Mutating a nanobody against phosphatidylethanolamine-binding protein 1

The target is phosphatidylethanolamine-binding protein 1 from Pancrustacea, possibly a single domain of it: MPNIHWNPVVGNYYTLMMVDPDAPSRSDPKFREWRHWLVGNIPGSDASQGETLTAYAGSTPPKGTGLHRYVLLVYKQPGKLTFDEPTLSSTSGKGRGNFSAKKFAAKYKLDLIAGNFFQAQS

The starting binder is a 121-residue nanobody: QVQLQESGGGLVQAGGSLRLSCTYSGQYSNIYRLGWFRQAPGKERETVATINRFEPETQYADAVKGRFTISRDNAKDTVYLEMNSLKPEDTAVYYCASLDLLSRRGEFENWGQGTQVTVSS

Predicted structure:
């Protein structure tokens, strides 16, 4: 799991997500963005203290699909939020595809404060 | 969408200096990198310098290393290009552009209108 760091402010809440914009491949990304991890209401910098909406799923892209980006995004929330999103388990891909980080951030008025990515292929 | 506005171009003598500014606005929440590019008449657009929006990490074309400096002021939503020791071959339209973390091809996708820099010999 890649590291991402931010400097939390006491009293603020954060949303962390990891998405693959290259699903199933960068050349034909018809399932972009694939939601690998989504945690809201993080009160510090430890995602385990937040509300998991999408359980972490590892970054093992399908063979023969080329290089995939795994994008980590940290947002500052405007306050503690109530998320009206379905919770996605670690054992299912159902509901993970065709996510829009941009629309999600707009819906909850999230402000991006940190970002990074790594790449992988199988 | 992201809007990018360049300023600071002009006519300068060889050996001179200019500072370009680029202010970004609109839906810029996912910008990961900002950059300066240039295009001389009859040539392809080329990268000049890029800067990470979150980390103090920069990249420069070989032709400008040691002469140009890219910097940013996130409080002002602005990226700068300090151009020193200018040469006639630096004459071009300079464009500001942004790279979204989630861009479809991992490429700079939002572009300003450009600002002309002319370096006379």
């Amino acid at each position: 799991m890649p590291n991402i760091h931010w400097n939390p402010v006491v009293g603020n809440y954060y949303t962390l997500m990891m998405v693959d914009p290259d699903a199933p491949s960068r050349s034909d990304p018809k399932f972009r963005e694939w939601r690998h991890w989504l945690v809201g209401n993080i009160p510090g910098s430890d995602a385990s203290q937040g509300e998991t909406l999408t359980a972490y799923a590892g970054s093992t892209p399908p063979k023969g699909t080329g290089l995939h980006r795994y994008v980590l995004l940290v947002y500052k929330q405007p306050g503690k939020l109530t998320f009206d999103e379905p919770t996605l388990s670690s054992t299912s891909g159902k509901g993970r595809g065709n996510f829009s980080a941009k629309k999600f951030a707009a819906k909850y008025k999230l402000d991006l404060i940190a970002g990074n990515f790594f790449q992988a292929q199988s | 969408q992201v809007q990018l506005q360049e300023s600071g171009g002009g006519l300068v003598q060889a050996g001179g200096s200019l500072r370009l500014s680029c202010t970004y606005s609109g839906q810029y929440s996912n910008i990961y990198r900002l950059g300066w590019f240039r295009q001389a008449p009859g040539k392809e657009r080329e990268t000049v310098a890029t800067i990470n929006r979150f980390e103090p990490e920069t990249q420069y074309a070989d032709a400008v290393k040691g002469r140009f400096t890219i910097s940013r002021d996130n409080a002002k939503d602005t990226v700068y290009l300090e151009m020193n020791s200018l040469k006639p071959e630096d004459t071009a339209v300079y464009y500001c552009a942004s790279l979204d973390l989630l861009s479809r091809r991992g490429e700079f996708e939002n572009w300003g209108q450009g600002t002309q820099v002319t370096v006379s010999s």

The site spans a largely hydrophobic stretch of target strands, including Val71, Leu73, Tyr75 and Leu112 through Phe117. Charged target residues lie nearby: Arg69 on a strand, Lys102 on a helix, and Arg32 and Glu33 in a loop. Numbering runs sequentially along each chain, without an antibody scheme. All structures and binding effects here are computed, not measured in a laboratory.

Is Asn30Thr worth synthesizing for tighter binding? In the binder's first binding loop, CDR1, Asn30 hydrogen bonds to target Tyr75.

Result: Likely yes. Predicted binding improves greatly, and this mutant becomes the current lead. Thr30 rests against target Lys102, the binder's Ser29 backbone takes over the Tyr75 bond, and binder Asp100 gains a salt bridge to Lys102, though binder Tyr32 leaves target Phe117. The compact threonine may help its neighbors settle.

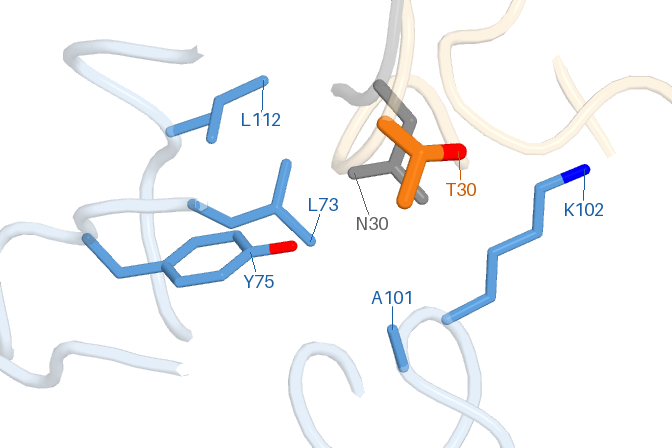
Asn30Thr near target Tyr75 and Lys102, with the old side chain gray, the new one orange and target residues blue. Throughout, dashed lines are the polar contacts of just the one model drawn; the text counts only contacts that most of the models share.

What is the verdict on Phe54Trp with Arg104Pro? Phe54, in CDR2, lies against target Leu112, Ile113 and Ala114. Arg104, in CDR3, touches target Arg32 despite their like charges.

Result: Unfavorable, with much weaker predicted binding. No reliable bound arrangement emerges. Tryptophan may be too bulky or proline too restrictive, but this pair cannot separate their effects.

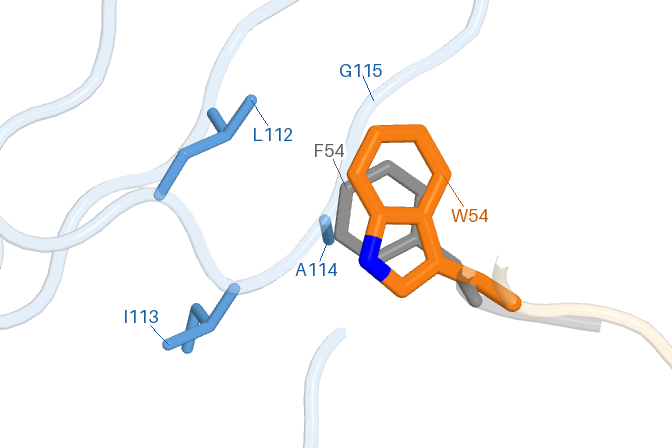
Phe54Trp beside target Leu112, Ile113, Ala114 and Gly115.

Does Thr30Tyr with Leu101Asp bind the target better or worse than the current lead? Thr30 touches target Lys102, while Leu101, in CDR3, covers target Val71, Leu73 and Gly115.

Result: Far worse in the prediction, and the binder cannot be placed with confidence. Burying a charge against hydrophobic strands is probably costly, although the large tyrosine could also contribute.

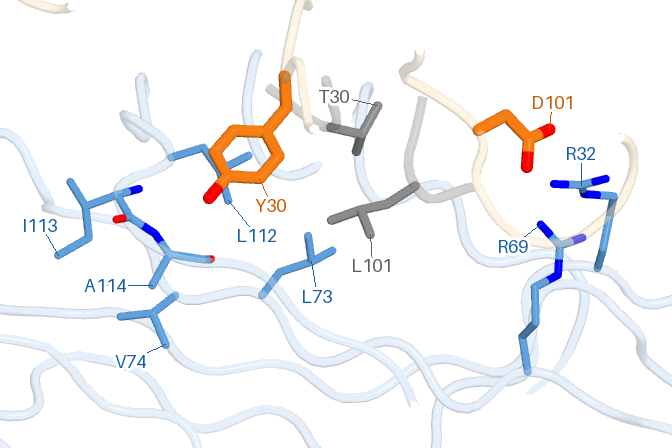
Thr30Tyr and Leu101Asp laid onto the earlier pose, with target Arg32, Arg69, Leu73 and Leu112.

Does Arg104Pro alone bind more tightly or more loosely than the current lead? It removes the positive side chain lying against target Arg32.

Result: More loosely, by prediction. Pro104 has a backbone hydrogen bond to Arg32, and binder Tyr32 and Leu101 reach target Phe117, but binder Ser29 loses its bond to Tyr75. Arginine's packing may be worth more than the repulsion costs.

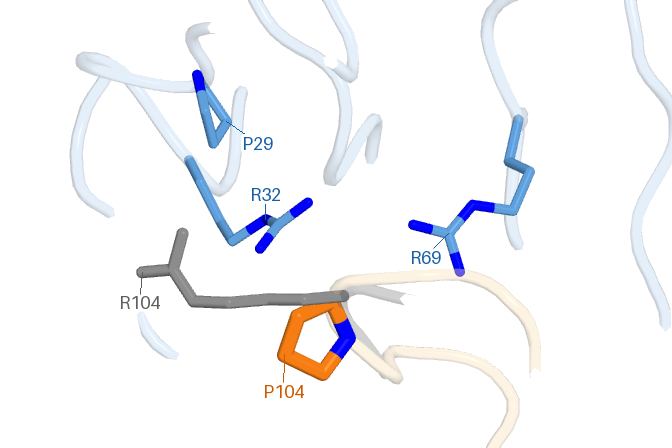
Arg104Pro near target Pro29, Arg32 and Arg69.

How does Arg33Tyr compare with the current lead? This CDR1 arginine has no consistent contact with the target.

Result: It is predicted to underperform badly, with no dependable pose. Direct contacts do not explain the loss; perhaps Arg33 supports the binder's own loops.

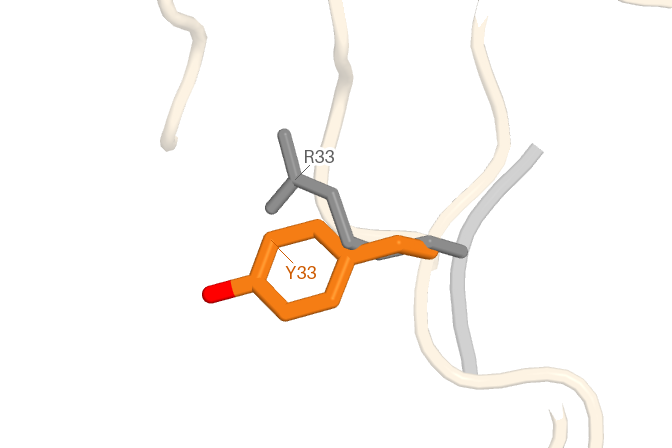
Arg33Tyr, with no target residue close enough to draw.

Is Ser103Asp worth making for tighter binding? Ser103, in CDR3, makes a backbone hydrogen bond to target Arg69.

Result: No, it is expected to bind worse. Asp103 keeps that bond and adds a salt bridge to Arg69 and a backbone bond to target Arg32, while binder Thr30 reaches target Leu112. However, binder Ser29 again lets go of Tyr75. The new charge pair may not repay the cost of shedding water and shifting the interface.

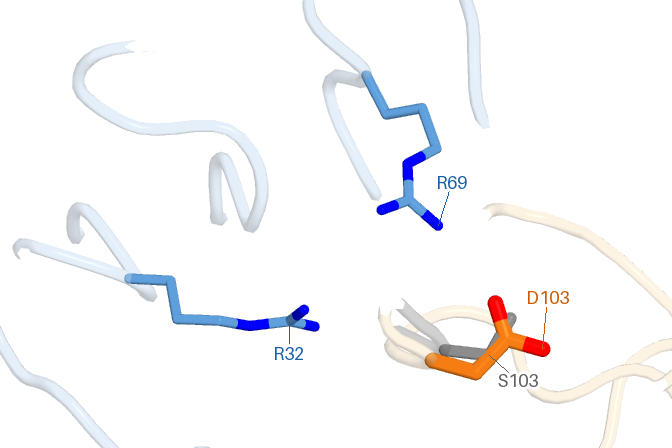
Ser103Asp beside target Arg32 and Arg69.

What is the verdict on Leu101Phe? The binder's leucine sits on target Val71, Leu73 and Gly115.

Result: Favorable, with stronger predicted binding, so this becomes the current lead. Phe101 keeps those contacts and extends to target Leu112, Asn116 and Phe117. The broad ring probably covers the hydrophobic strands more fully.

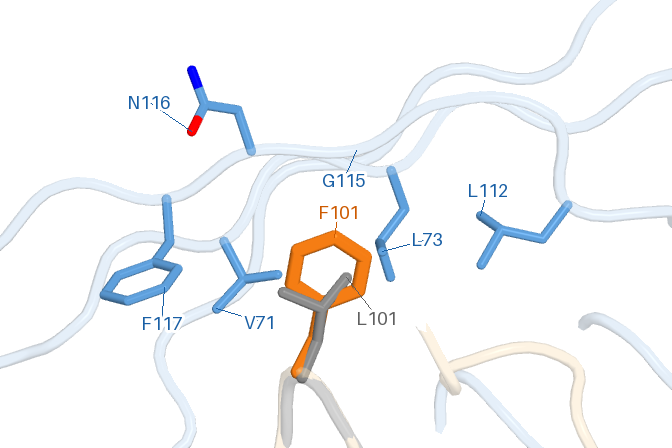
Leu101Phe among target Val71, Leu73, Leu112, Gly115, Asn116 and Phe117.

Does the Arg104Tyr mutant hold the target better or worse than the current lead? The binder's arginine still lies against the positively charged target Arg32.

Result: Much worse, as modelled. Tyr104 touches target Pro29 and Arg32, but the bond from binder Ser29 to Tyr75 disappears. As with proline, removing the like charge brings no net benefit, possibly because the change disturbs how CDR1 sits.

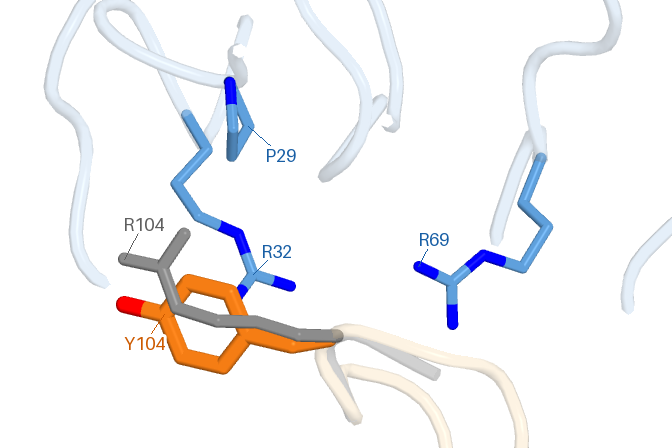
Arg104Tyr near target Pro29, Arg32 and Arg69.

Does Ile31Leu with Leu102Tyr tighten or loosen binding? Ile31, in CDR1, only grazes target Leu112. Leu102, in CDR3, nestles against target Pro21, Glu33 and Val71, with a backbone bond to Arg32.

Result: Predicted binding is far looser. Leu31 remains marginal. Tyr102 reaches target Val19 and hydrogen bonds to Glu33, and its backbone bond switches to Arg69. Other contacts form too, but binder Arg104 leaves target Arg32. The larger ring may displace CDR3, though this mutant isolates neither mutation.

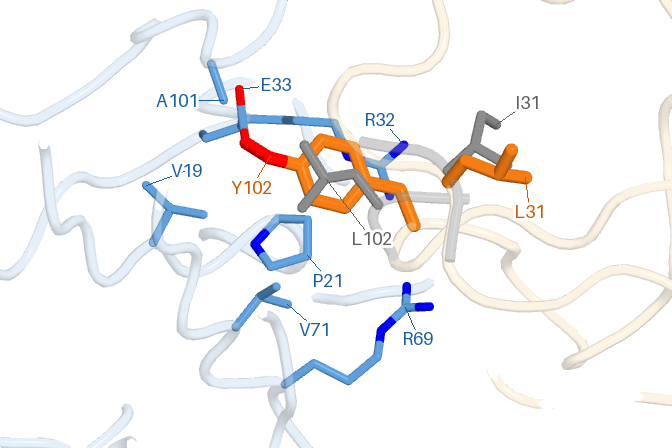
The Ile31Leu and Leu102Tyr mutant, with target Val19, Pro21, Arg32, Glu33 and Arg69.

How does Leu102Ile measure up? It moves the branch point of the binder side chain touching target Pro21, Glu33 and Val71.

Result: It is predicted to roughly match the current lead and is not kept. Ile102 trades target Val71 for target Lys102, and binder Phe101 gains a backbone bond to Arg69. Similar size and hydrophobicity probably make this an even exchange.

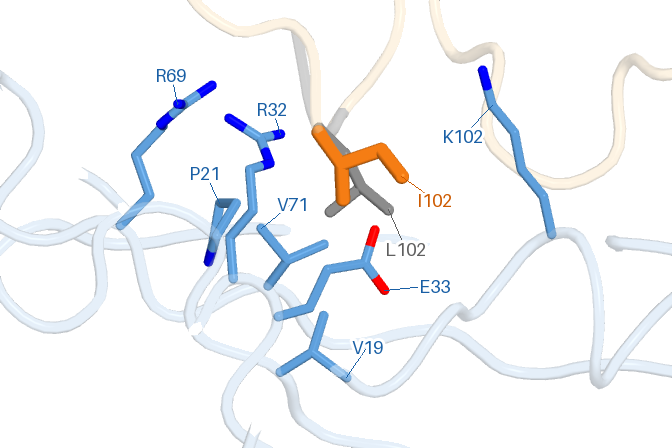
Leu102Ile among target Pro21, Glu33, Val71 and Lys102.

Is Ile31Leu with Leu34Met worth synthesizing? Both sit in CDR1, where Ile31 brushes target Leu112 and Leu34 makes no lasting target contact.

Result: Likely yes. Predicted binding improves, and both mutations join the current lead. Neither new residue engages the target more, but binder Tyr32 regains target Phe117. The pair may adjust the loop from within, and neither can take sole credit. Leu31's presence here also suggests that Tyr102 drove the earlier loss.

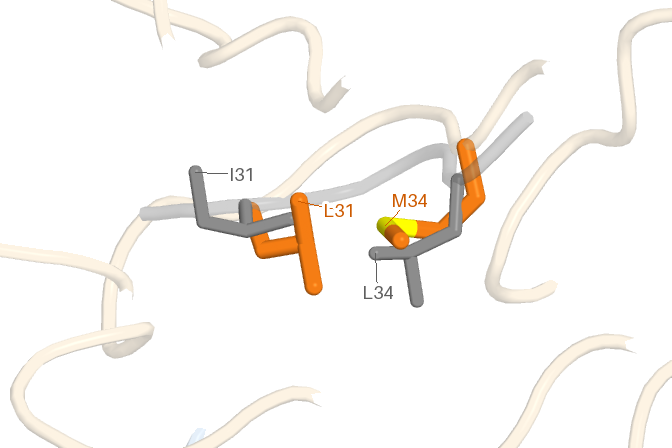
Ile31Leu and Leu34Met, with no target residue near enough to show.

What is the verdict on the reversion Phe101Leu? The binder's ring now covers target Val71, Leu73, Gly115, Asn116 and Phe117.

Result: Unfavorable, with weaker computed binding. Leucine keeps the other contacts but misses Phe117, while binder Thr30 picks up target Leu73. This supports the idea that the ring's reach matters.

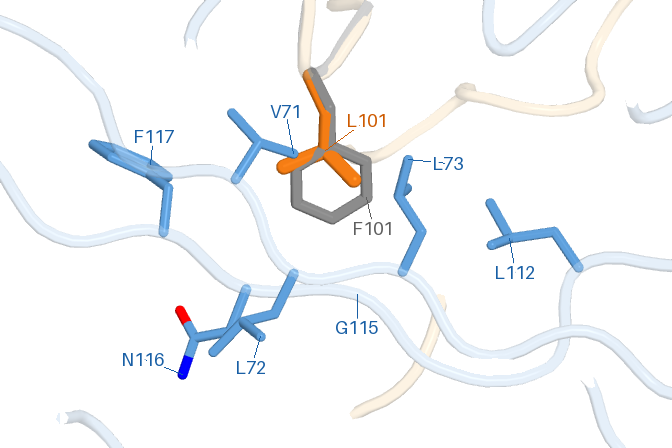
Phe101Leu against target Val71, Leu73, Gly115, Asn116 and Phe117.

Is binding better or worse with Thr30Trp? The binder's small threonine leans on target Lys102.

Result: Far worse, by prediction. Trp30 touches target Ala101 and Lys102, but binder Ser29 loses Tyr75, Asp100 loses its salt bridge, and Phe101 loses Phe117. Bulk here seems to pry the surrounding contacts apart.

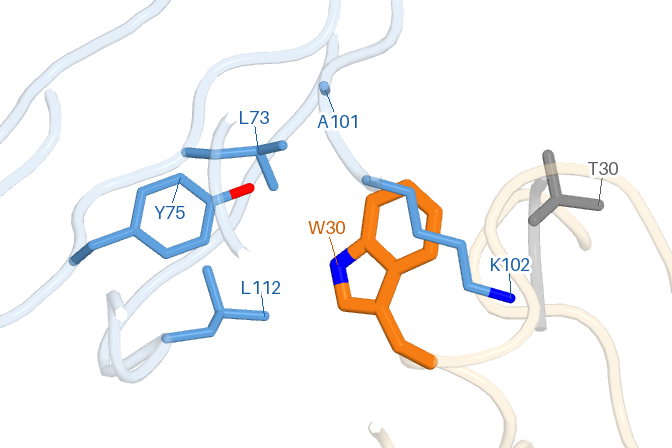
Thr30Trp, with the old binder laid onto the new pose, near target Tyr75, Ala101 and Lys102.

Does Leu102Ile with Arg105Phe bind more tightly or more loosely? Leu102 contacts target Pro21, Glu33 and Val71, while Arg105, also in CDR3, just skims target Arg69.

Result: More loosely, as modelled. Ile102 again swaps Val71 for target Lys102, Phe105 grazes target Arg26, and binder Arg104 bonds to the backbone of target Ser27. Since Leu102Ile was neutral earlier, suspicion falls on Phe105, which finds little target surface to cover.

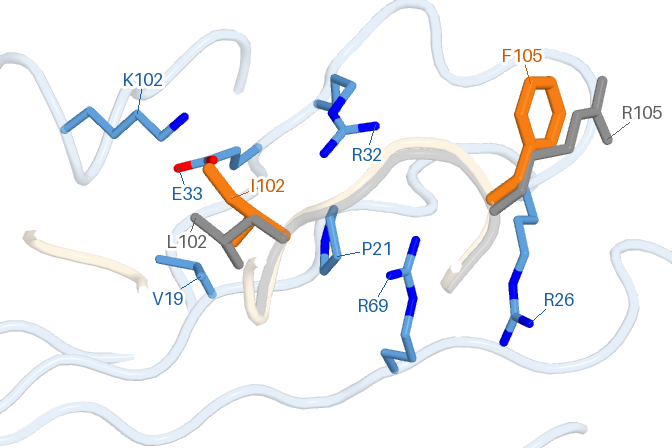
Leu102Ile and Arg105Phe, with target Pro21, Arg26, Glu33, Arg69 and Lys102.

How does Leu102Ile alone fare in the current lead? The binder's leucine still meets target Pro21, Glu33 and Val71.

Result: It is expected to bind about equally, so leucine stays. Ile102 makes the same trade and keeps its backbone bond to target Arg32, pointing to Arg105Phe as the liability in the preceding pair.

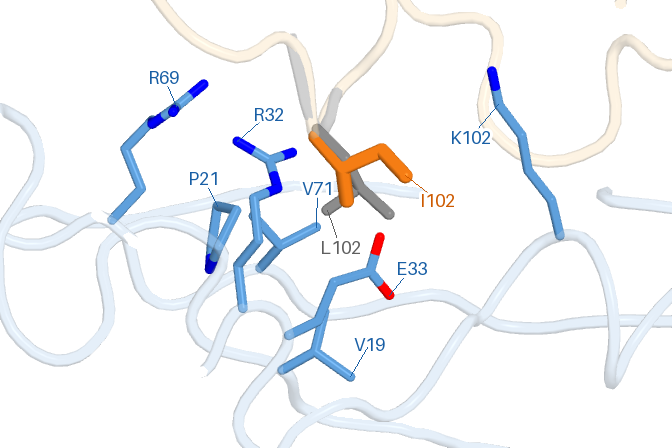
Leu102Ile near target Pro21, Arg32, Glu33, Val71 and Lys102.

The best design carries Asn30Thr, Ile31Leu, Leu34Met and Leu101Phe, has a confidently modelled interface, and is predicted to bind far better than the start: QVQLQESGGGLVQAGGSLRLSCTYSGQYSTLYRMGWFRQAPGKERETVATINRFEPETQYADAVKGRFTISRDNAKDTVYLEMNSLKPEDTAVYYCASLDFLSRRGEFENWGQGTQVTVSS

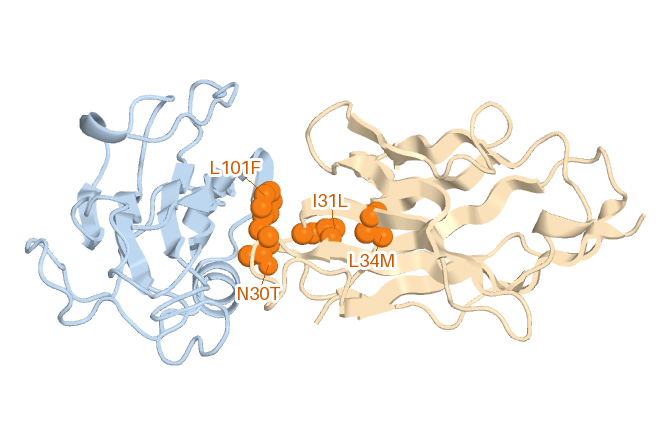
The final complex, with the target pale blue, the binder pale orange and the mutated side chains as orange spheres.

For this target, the predictions favor hydrophobic cover over the strands: phenylalanine at binder position 101, accompanied by Phe54 and Tyr32, and a medium aliphatic residue, leucine or isoleucine, at 102. They favor a compact threonine at 30, with Ser29 bonding to target Tyr75 and Asp100 pairing with target Lys102, plus Leu31 and Met34 together. Backbone bonds from binder positions 102 to 104 hold target Arg32 and Arg69.

The predictions argue against large rings at binder position 30 and probably 102, and against aspartate at 103 and probably 101. They also favor keeping the binder's arginines at 33, 104 and 105, even where a like charge or sparse contact makes them look dispensable.